Q: Which surface of this target, a hydrogenase formation chaperone of the HypC/HybG/HupF family, does the antibody cover? Here are the starting sequences, with residues counted straight along each chain.
Target: MCLAVPAKVVEIKDADTLLVDFGGIKREVKSTLLSEKVSVNDYVLVHIGYAMAVVDEEDALETLQLLTEIETYNQNVESFSEEG
Starting antibody Fv, heavy chain then light chain: VH: QVQLTESGPGLVAPSQSLSITCTVSGFTETHYRDHWVRQPPGKGLEWLVVIWSDDDTYYNSALKSRLSISKDNSKSQVFLKMNSLQTDDTAMYYCARQYKRYYWGQGTTLTVSS VL: DIELTQSPATLSVTPGDSVSLSCRASQSVLIYLHWYQQKSHESPRLLIKYAFMRVSGIPSRFSGSGSGTDFTLSINSVETEDFGMYFCQQSMSSVHTFGGGTKLEIK

Here is the predicted structure of the unmutated complex.
Amino acid sequence: MCLAVPAKVVEIKDADTLLVDFGGIKREVKSTLLSEKVSVNDYVLVHIGYAMAVVDEEDALETLQLLTEIETYNQNVESFSEEG
Amino acid sequence: QVQLTESGPGLVAPSQSLSITCTVSGFTETHYRDHWVRQPPGKGLEWLVVIWSDDDTYYNSALKSRLSISKDNSKSQVFLKMNSLQTDDTAMYYCARQYKRYYWGQGTTLTVSS
Amino acid sequence: DIELTQSPATLSVTPGDSVSLSCRASQSVLIYLHWYQQKSHESPRLLIKYAFMRVSGIPSRFSGSGSGTDFTLSINSVETEDFGMYFCQQSMSSVHTFGGGTKLEIK
Repeated sequence: MCLAVPAKVVEIKDADTLLVDFGGIKREVKSTLLSEKVSVNDYVLVHIGYAMAVVDEEDALETLQLLTEIETYNQNVESFSEEG
Repeated sequence: QVQLTESGPGLVAPSQSLSITCTVSGFTETHYRDHWVRQPPGKGLEWLVVIWSDDDTYYNSALKSRLSISKDNSKSQVFLKMNSLQTDDTAMYYCARQYKRYYWGQGTTLTVSS
Repeated sequence: DIELTQSPATLSVTPGDSVSLSCRASQSVLIYLHWYQQKSHESPRLLIKYAFMRVSGIPSRFSGSGSGTDFTLSINSVETEDFGMYFCQQSMSSVHTFGGGTKLEIK
């Protein structure tokens, strides 16, 4: 089961590309689906190489904590990196 | 704490126009979207309209010809206007501000009755 | 406009039961599907956003799943405070829409 995973924006590479951090693992994702302006240190919800939404930090951190407890986060990050 | 308060006329006659004001306090951000949603008594929620930071507006297609939305940023107010009211426009009207999450008002009741 | 069809219209359960509420979209909304709870005489309360992401402060017994056109809100071990209306809402298009709602009531 492939879930969308919160990640922190660490760099805006260009108009279409963000560098995000999945708890220590950095990956480039496409930002072309976002309808909101994004800033460095915002959290985005990442699915299959795309930032799908900008989400608030509290919700992102609580979701990451849950995913870490059930190890789903590691599986999503691993399957996601094979798309790169 | 963010608070949204709707105010409106309460009771209006059919064929008249509605104007409802949403006043927002405790909010300091500049990039948000404001929505209006209504709920007829005992029924579900019906989304009406959104206004974006750049003043783009999008309307419920079934109601588009009767609705308009505007805002006054200096007063932190958002306005809903609806023309040609009918009795089935009777509902609770909510404003909501979207900024990474939704902030809802308590709603204001509109009754359309002769 | 994108239509959302919720089923069942009413779900009668005993506290402690586990339940699933369905929302089906007339076309794909990807993960842009959100779930609200509304208790009598209250404003709607967002429970789940983006199909699965629980809003901070929402009890862990609530979970969401699905993508595209078929979505589920699950409540594990319903509590007395959970009775009320549940609505799905999509934000895939600029014209947002709500489902007709599911009433969760005590059996």

A: The modelled footprint has three parts. One is a greasy strand patch, chiefly L45, M52, A53 and V55 with nearby A4, covered by light L30, I31, Y32, Y50, F52 and M53. The second is a loop at S35, where heavy R33 hydrogen-bonds and heavy W52 packs. The third is acidic: heavy K100 pairs with D42, light K49 with D56 and D59, and light S56 hydrogen-bonds around D59 and E62. Nothing here is measured in a lab; structures are computed, and each effect is called from how favorably a structure prediction model rates the interface. Whether any of these antibodies really binds is unknown.

Q: The first candidate carries four heavy mutations: Y32D, S53D, Q98F and Y99H. None of the old residues holds a steady contact with the target. Do they leave binding unchanged?

A: No, predicted binding goes up. H99 now packs against the target's E36, and the unmutated heavy R101 forms a salt bridge with D56. D32, D53 and F98 still touch nothing steadily. The new pairing of opposite charges at R101 may help, but the four mutations came together, so none can be credited alone. This candidate becomes the parent.

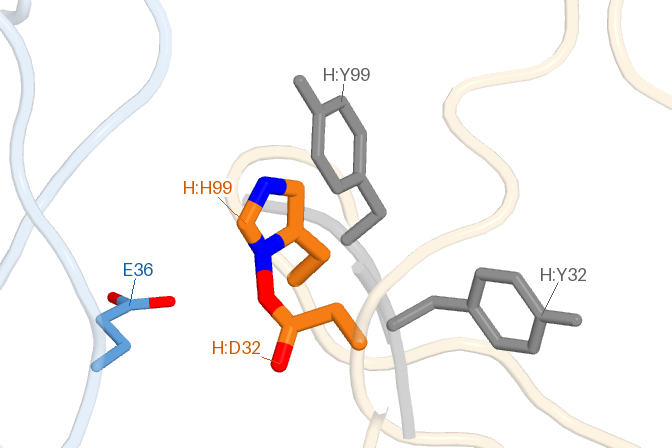
Heavy Y99H and Y32D, with old side chains in gray, new ones in orange and the target's E36 in blue. These views use one predicted model apiece and draw its polar contacts as dashes; the discussion ignores those that don't recur across predictions.

Q: Next is light I31V, alone. I31 sits in CDR-L1 and packs on the target's M52. Does the mutation disrupt the antibody's association with the target?

A: Yes, association is predicted to weaken. V31 still packs on M52, but light M53 loses its packing on T63, and heavy R33 trades its hydrogen bond to the backbone of S35 for a salt bridge with E36. Valine is smaller than isoleucine, so it probably fills the greasy patch less well. The parent stays.

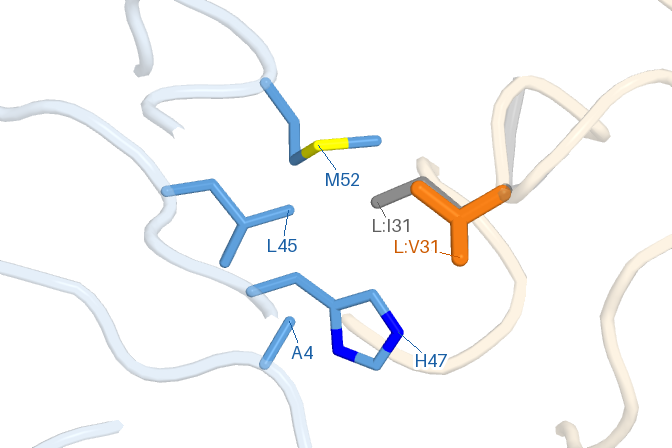
Light I31V beside the target's A4, L45, H47 and M52.

Q: One position earlier, light L30 also packs on M52. In what direction, if any, would L30I move binding to the target?

A: No direction; predicted binding stays about where it was. I30 makes only slight contact with M52. Leucine and isoleucine are equally greasy and alike in size, which may be why the swap costs so little. The parent is kept.

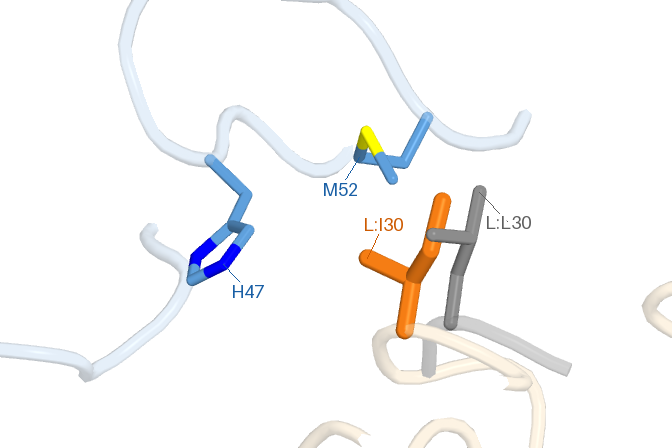
Light L30I beside the target's H47 and M52.

Q: Now a candidate with heavy D32Y and Y58G plus light Y32N and V55T. The two heavy residues touch nothing steadily, and light V55 only grazes D59. Light Y32 packs on M52 and hydrogen-bonds to its backbone. Is this a gain-of-affinity combination?

A: No, it reduces predicted affinity by a wide margin. The model no longer places the antibody with any confidence, so there are no new contacts to interpret. Asparagine lacks tyrosine's aromatic ring, which could weaken the hold on M52, but the other three changes may matter as much. The parent stays.

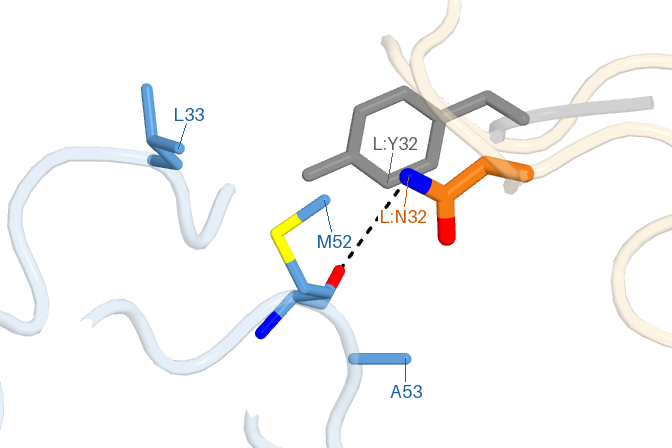
Light Y32N beside the target's L33, M52 and A53.

Q: The next candidate combines heavy K100V and R101T with light L30F and S56V. K100 pairs with D42 and packs on V54, V55 and D56; R101 pairs with D56 and E58. L30 packs on M52, while S56 packs on E58 and hydrogen-bonds to D59 and E62. Is binding unchanged?

A: No, predicted binding goes down, and far down. Again the model finds no placement it trusts. Two positive charges facing an acidic surface are gone, a likely cost, though the mutations can't be separated. The parent is unchanged.

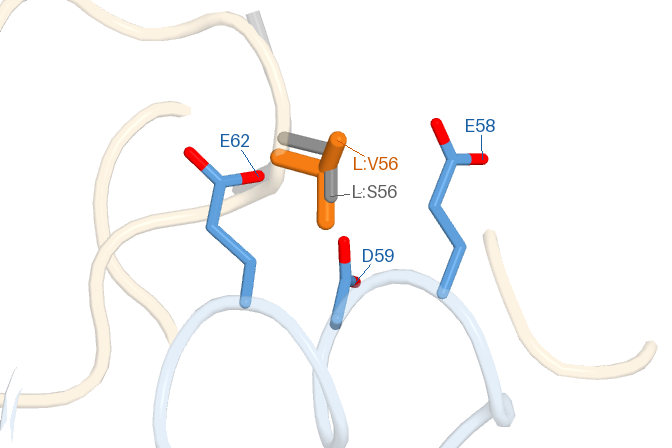
Light S56V laid onto the earlier design's pose, with the target's E58, D59 and E62.

Q: Heavy H99Y comes alone. H99, in CDR-H3, packs on E36. Does replacing it disrupt association?

A: No, association is predicted to be promoted. Y99 keeps the packing on E36 and adds a hydrogen bond to the backbone of K37. Elsewhere, heavy D53 gains a salt bridge with K37, and light S56 swaps a hydrogen bond to D59 for one to E58. Tyrosine offers both an aromatic ring and a hydroxyl, which plausibly suits this loop. The starting antibody also had Y99, without steady contact, so its surroundings seem to matter. This candidate is the new parent.

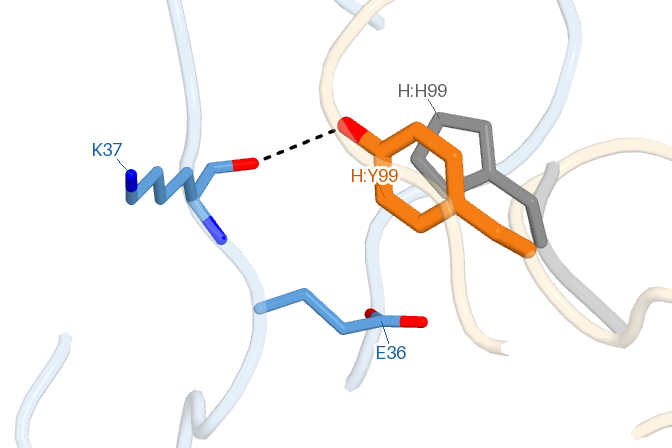
Heavy H99Y beside the target's E36 and K37.

Q: Then heavy K100R and R101L with light L30G and Y32R. K100 and R101 still face D42, D56 and E58, while L30 and Y32 rest on M52. In what direction would this move binding?

A: Downward, by a large predicted margin. No reliable pose emerges, so the new side chains have no contacts to report. K100R keeps its positive charge, but R101L gives one up and L30G removes a greasy side chain; either loss could contribute. The parent stays.

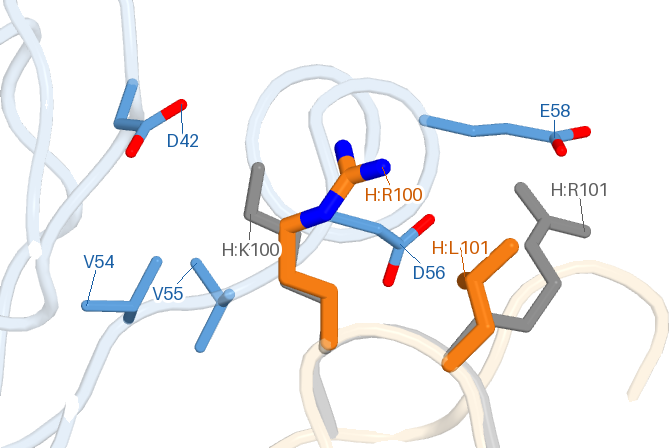
Heavy K100R and R101L laid onto the earlier design's pose, with the target's D42, V54, V55, D56 and E58.

Q: Light I31V again, this time in the parent with heavy Y99. I31 still packs on M52. Is it a gain-of-affinity substitution here?

A: No, it reduces predicted affinity. V31 still packs on M52, but heavy D53 loses its salt bridge with K37, and light S56 shifts a hydrogen bond from E58 to D59. The same inference fits as before: valine offers less greasy bulk. The parent is kept.

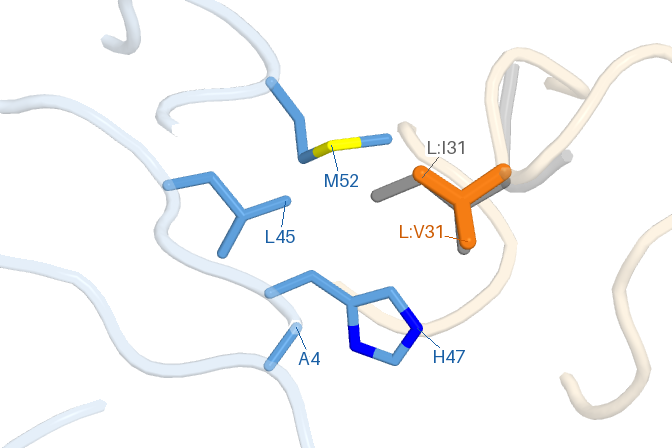
Light I31V, in the parent with heavy Y99, beside the target's A4, L45, H47 and M52.

Q: The next candidate has heavy D53F and R101Y plus light K49T and S56A. D53 pairs with K37, R101 with D56 and E58, and K49 with D56 and D59. S56 hydrogen-bonds to E58 and E62, and through its own backbone to D59. Does binding hold steady?

A: No, predicted binding falls a long way. The pose is lost, leaving no contacts to compare. Three charged residues facing opposite charges become neutral at once, which probably hurts, but no single change can be blamed. The parent stays.

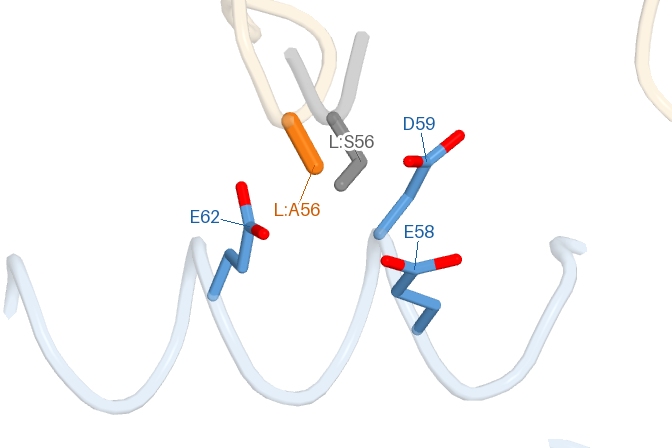
Light S56A laid onto the earlier design's pose, with the target's E58, D59 and E62.

Q: Now heavy H31D and R33Q with light L30I and Y32G. H31 packs on K37. R33 packs on S35 and E36 and hydrogen-bonds to S35. L30 and Y32 pack on M52, and Y32 also hydrogen-bonds to its backbone. Is association disrupted?

A: No, association is predicted to be promoted. D31 and Q33 make only slight contact and G32 none, yet I30 now packs on both H47 and M52. Heavy W52 packs on S35 and E36, and Y99 reaches V54. Tiny glycine may leave I30 more room, though credit can't be divided among the four. This candidate becomes the parent.

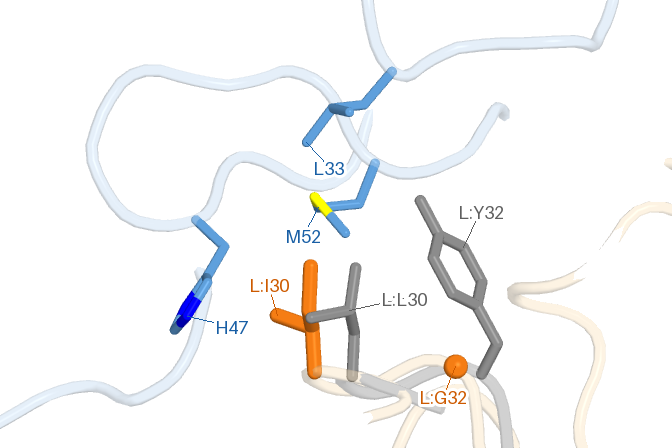
Light L30I and Y32G beside the target's L33, H47 and M52.

Q: On that parent, a candidate takes heavy D31Y and K100S with light F52P and S56T. D31 grazes K37, and K100 pairs with D42. F52 packs on A4, L45 and T63, and S56 hydrogen-bonds around E58, D59 and E62. Which way does binding move?

A: Downward, and far, by prediction. Y31 packs on K37 and V38, and T56 keeps a full set of contacts with the acidic helix. S100 still packs on V54, V55 and D56 but loses the salt bridge, and P52 touches nothing steadily. The lost charge pair and aromatic packing are the likelier culprits, though they can't be separated. The parent stays.

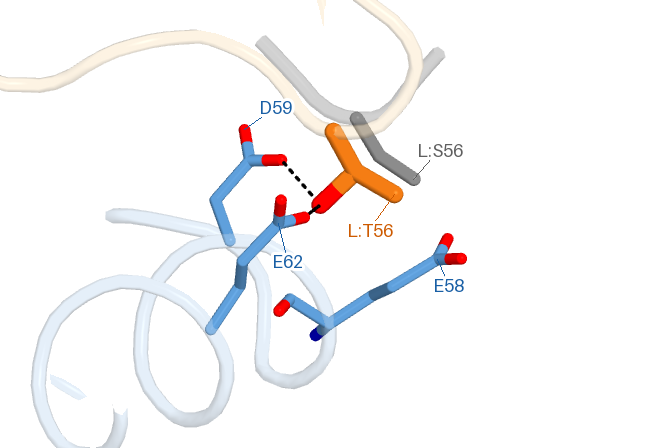
Light S56T beside the target's E58, D59 and E62.

Q: Next, heavy D53F and R101Y with light I30M and A51D. D53 pairs with K37, R101 with D56 and E58, and I30 packs on H47 and M52; A51 has no steady contact. Does this improve affinity?

A: No, it reduces predicted affinity. F53 and Y101 still pack on K37 and D56, but without salt bridges. M30 keeps both of I30's contacts, and D51 makes none. Heavy D31 picks up K37, while light F52 loses L45 and light M92 loses M52. Losing charge pairs at 53 and 101 is a reasonable suspect, not a proven one. The parent is kept.

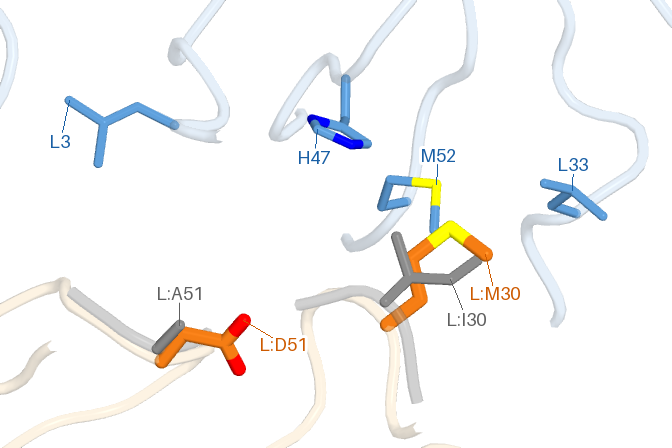
Light I30M and A51D beside the target's L3, L33, H47 and M52.

Q: Then heavy D53Q and F98K with light I30L and Y50W. D53 pairs with K37, F98 grazes E36, I30 packs on H47 and M52, and Y50 packs on L45 and A53. Is binding unchanged?

A: No, predicted binding drops sharply. K98 does gain a salt bridge with E36, and W50 adds M52 to its packing. But Q53 barely meets K37, L30 loses H47, and heavy Y99 loses all its contacts with E36, K37 and V54. Losing that tyrosine's grip may outweigh the gains, whichever mutation causes it. The parent stays.

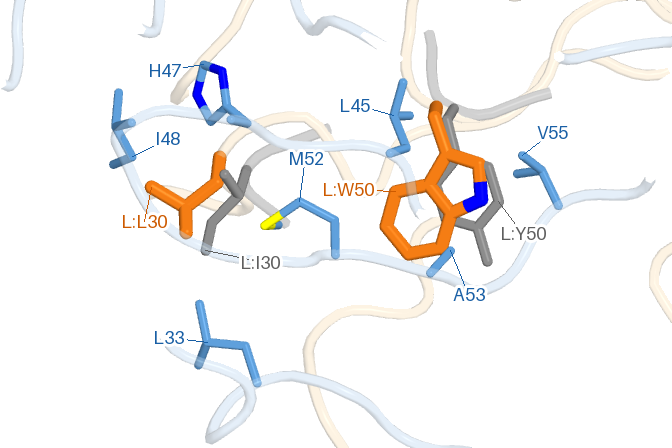
Light Y50W and I30L beside the target's L33, L45, H47, I48, M52, A53 and V55.

Q: Light R54S is a single mutation in CDR-L2, where R54 only brushes D59. Does it disrupt association?

A: Yes, strongly, by prediction. S54 brushes D59 much as before, while light M53 loses T63 and S56 loses its hydrogen bond to E62. Those modest losses don't fully explain so large a drop; the missing positive charge near an acidic surface may contribute. The parent is unchanged.

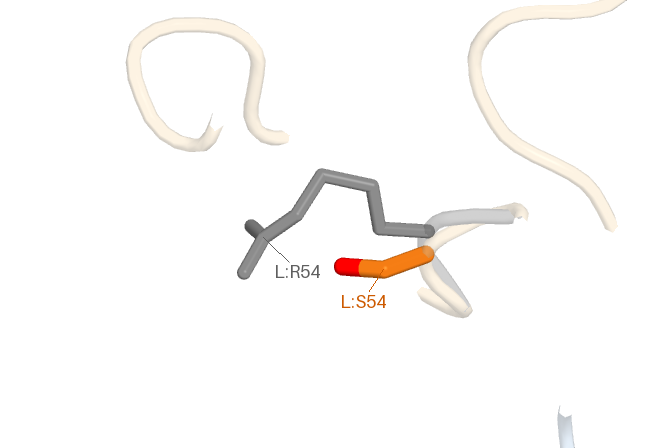
Light R54S, with no target residue close enough to be drawn.

Q: Consider heavy D31H and D53S with light I30L and R54K. D31 and R54 make only slight contacts, with K37 and D59; D53 pairs with K37, and I30 packs on H47 and M52. In what direction does binding go?

A: Downward, by prediction. H31 packs on K37 and hydrogen-bonds to S39, and heavy D54 takes over the salt bridge with K37. Light Y50 gains a hydrogen bond to E36, but S56 loses E58 and L30 loses H47. The contacts give no clear reason, since gains and losses are mixed. The parent stays.

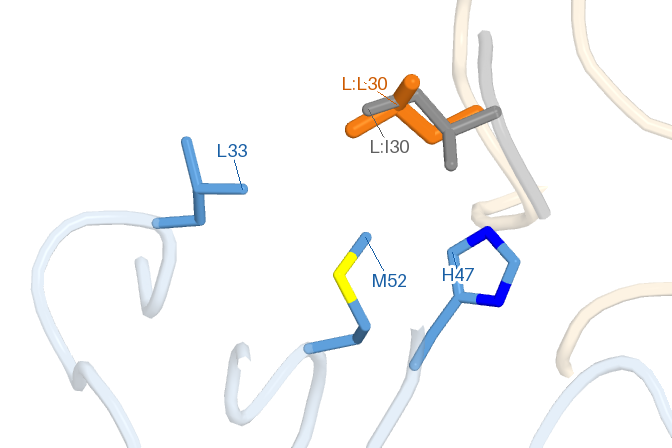
Light I30L beside the target's L33, H47 and M52.

Q: Which design finishes as the overall best?

A: The candidate that brought in heavy D31 and Q33 with light I30 and G32, on top of heavy D32, D53, F98 and Y99. It is predicted to be far better than the starting antibody.
Best design, heavy chain then light chain: VH: QVQLTESGPGLVAPSQSLSITCTVSGFTETDDQDHWVRQPPGKGLEWLVVIWDDDDTYYNSALKSRLSISKDNSKSQVFLKMNSLQTDDTAMYYCARFYKRYYWGQGTTLTVSS VL: DIELTQSPATLSVTPGDSVSLSCRASQSVIIGLHWYQQKSHESPRLLIKYAFMRVSGIPSRFSGSGSGTDFTLSINSVETEDFGMYFCQQSMSSVHTFGGGTKLEIK

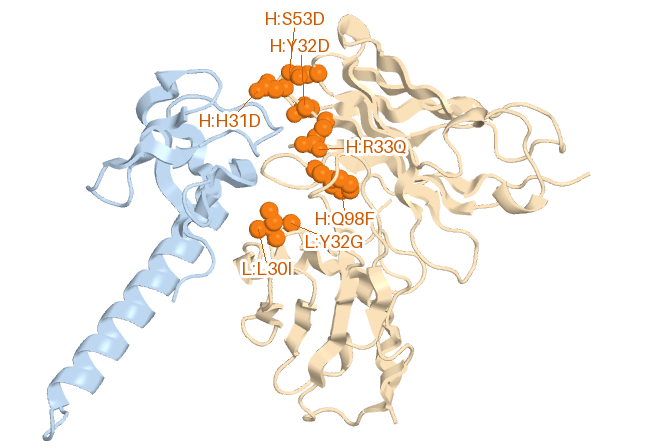
The whole final complex, target in pale blue and antibody in pale orange, with side chains that differ from the start as orange spheres.

Q: What does this target want from a binder?

A: The predictions favor three kinds of side chain. Against the greasy patch around L45, H47 and M52, they favor bulky, oily ones: light I31 most clearly, since valine alone lost ground twice. Light I30, Y50, F52 and M53 pack there too. Position 30 tolerates leucine or isoleucine in one setting, and light 32 needs no contact at all.

At the E36 and K37 loop, they favor heavy Y99, which beat histidine in a direct swap, with heavy W52 beside it. An acid at heavy 53 can pair with K37; phenylalanine, glutamine and serine there all appeared in losing candidates, but always with other mutations.

Facing D42, D56, E58 and D59, they favor positive charge at heavy K100 and R101 and light K49, with light S56 hydrogen-bonding nearby. These positions were changed only in groups, so their individual weight is uncertain. Light R54 is worth keeping: serine alone cost a great deal, for reasons the contacts only partly show.

What to avoid, on these predictions, is trimming light I31, neutralizing several charged positions at once, or judging a mutation only by the contacts it adds.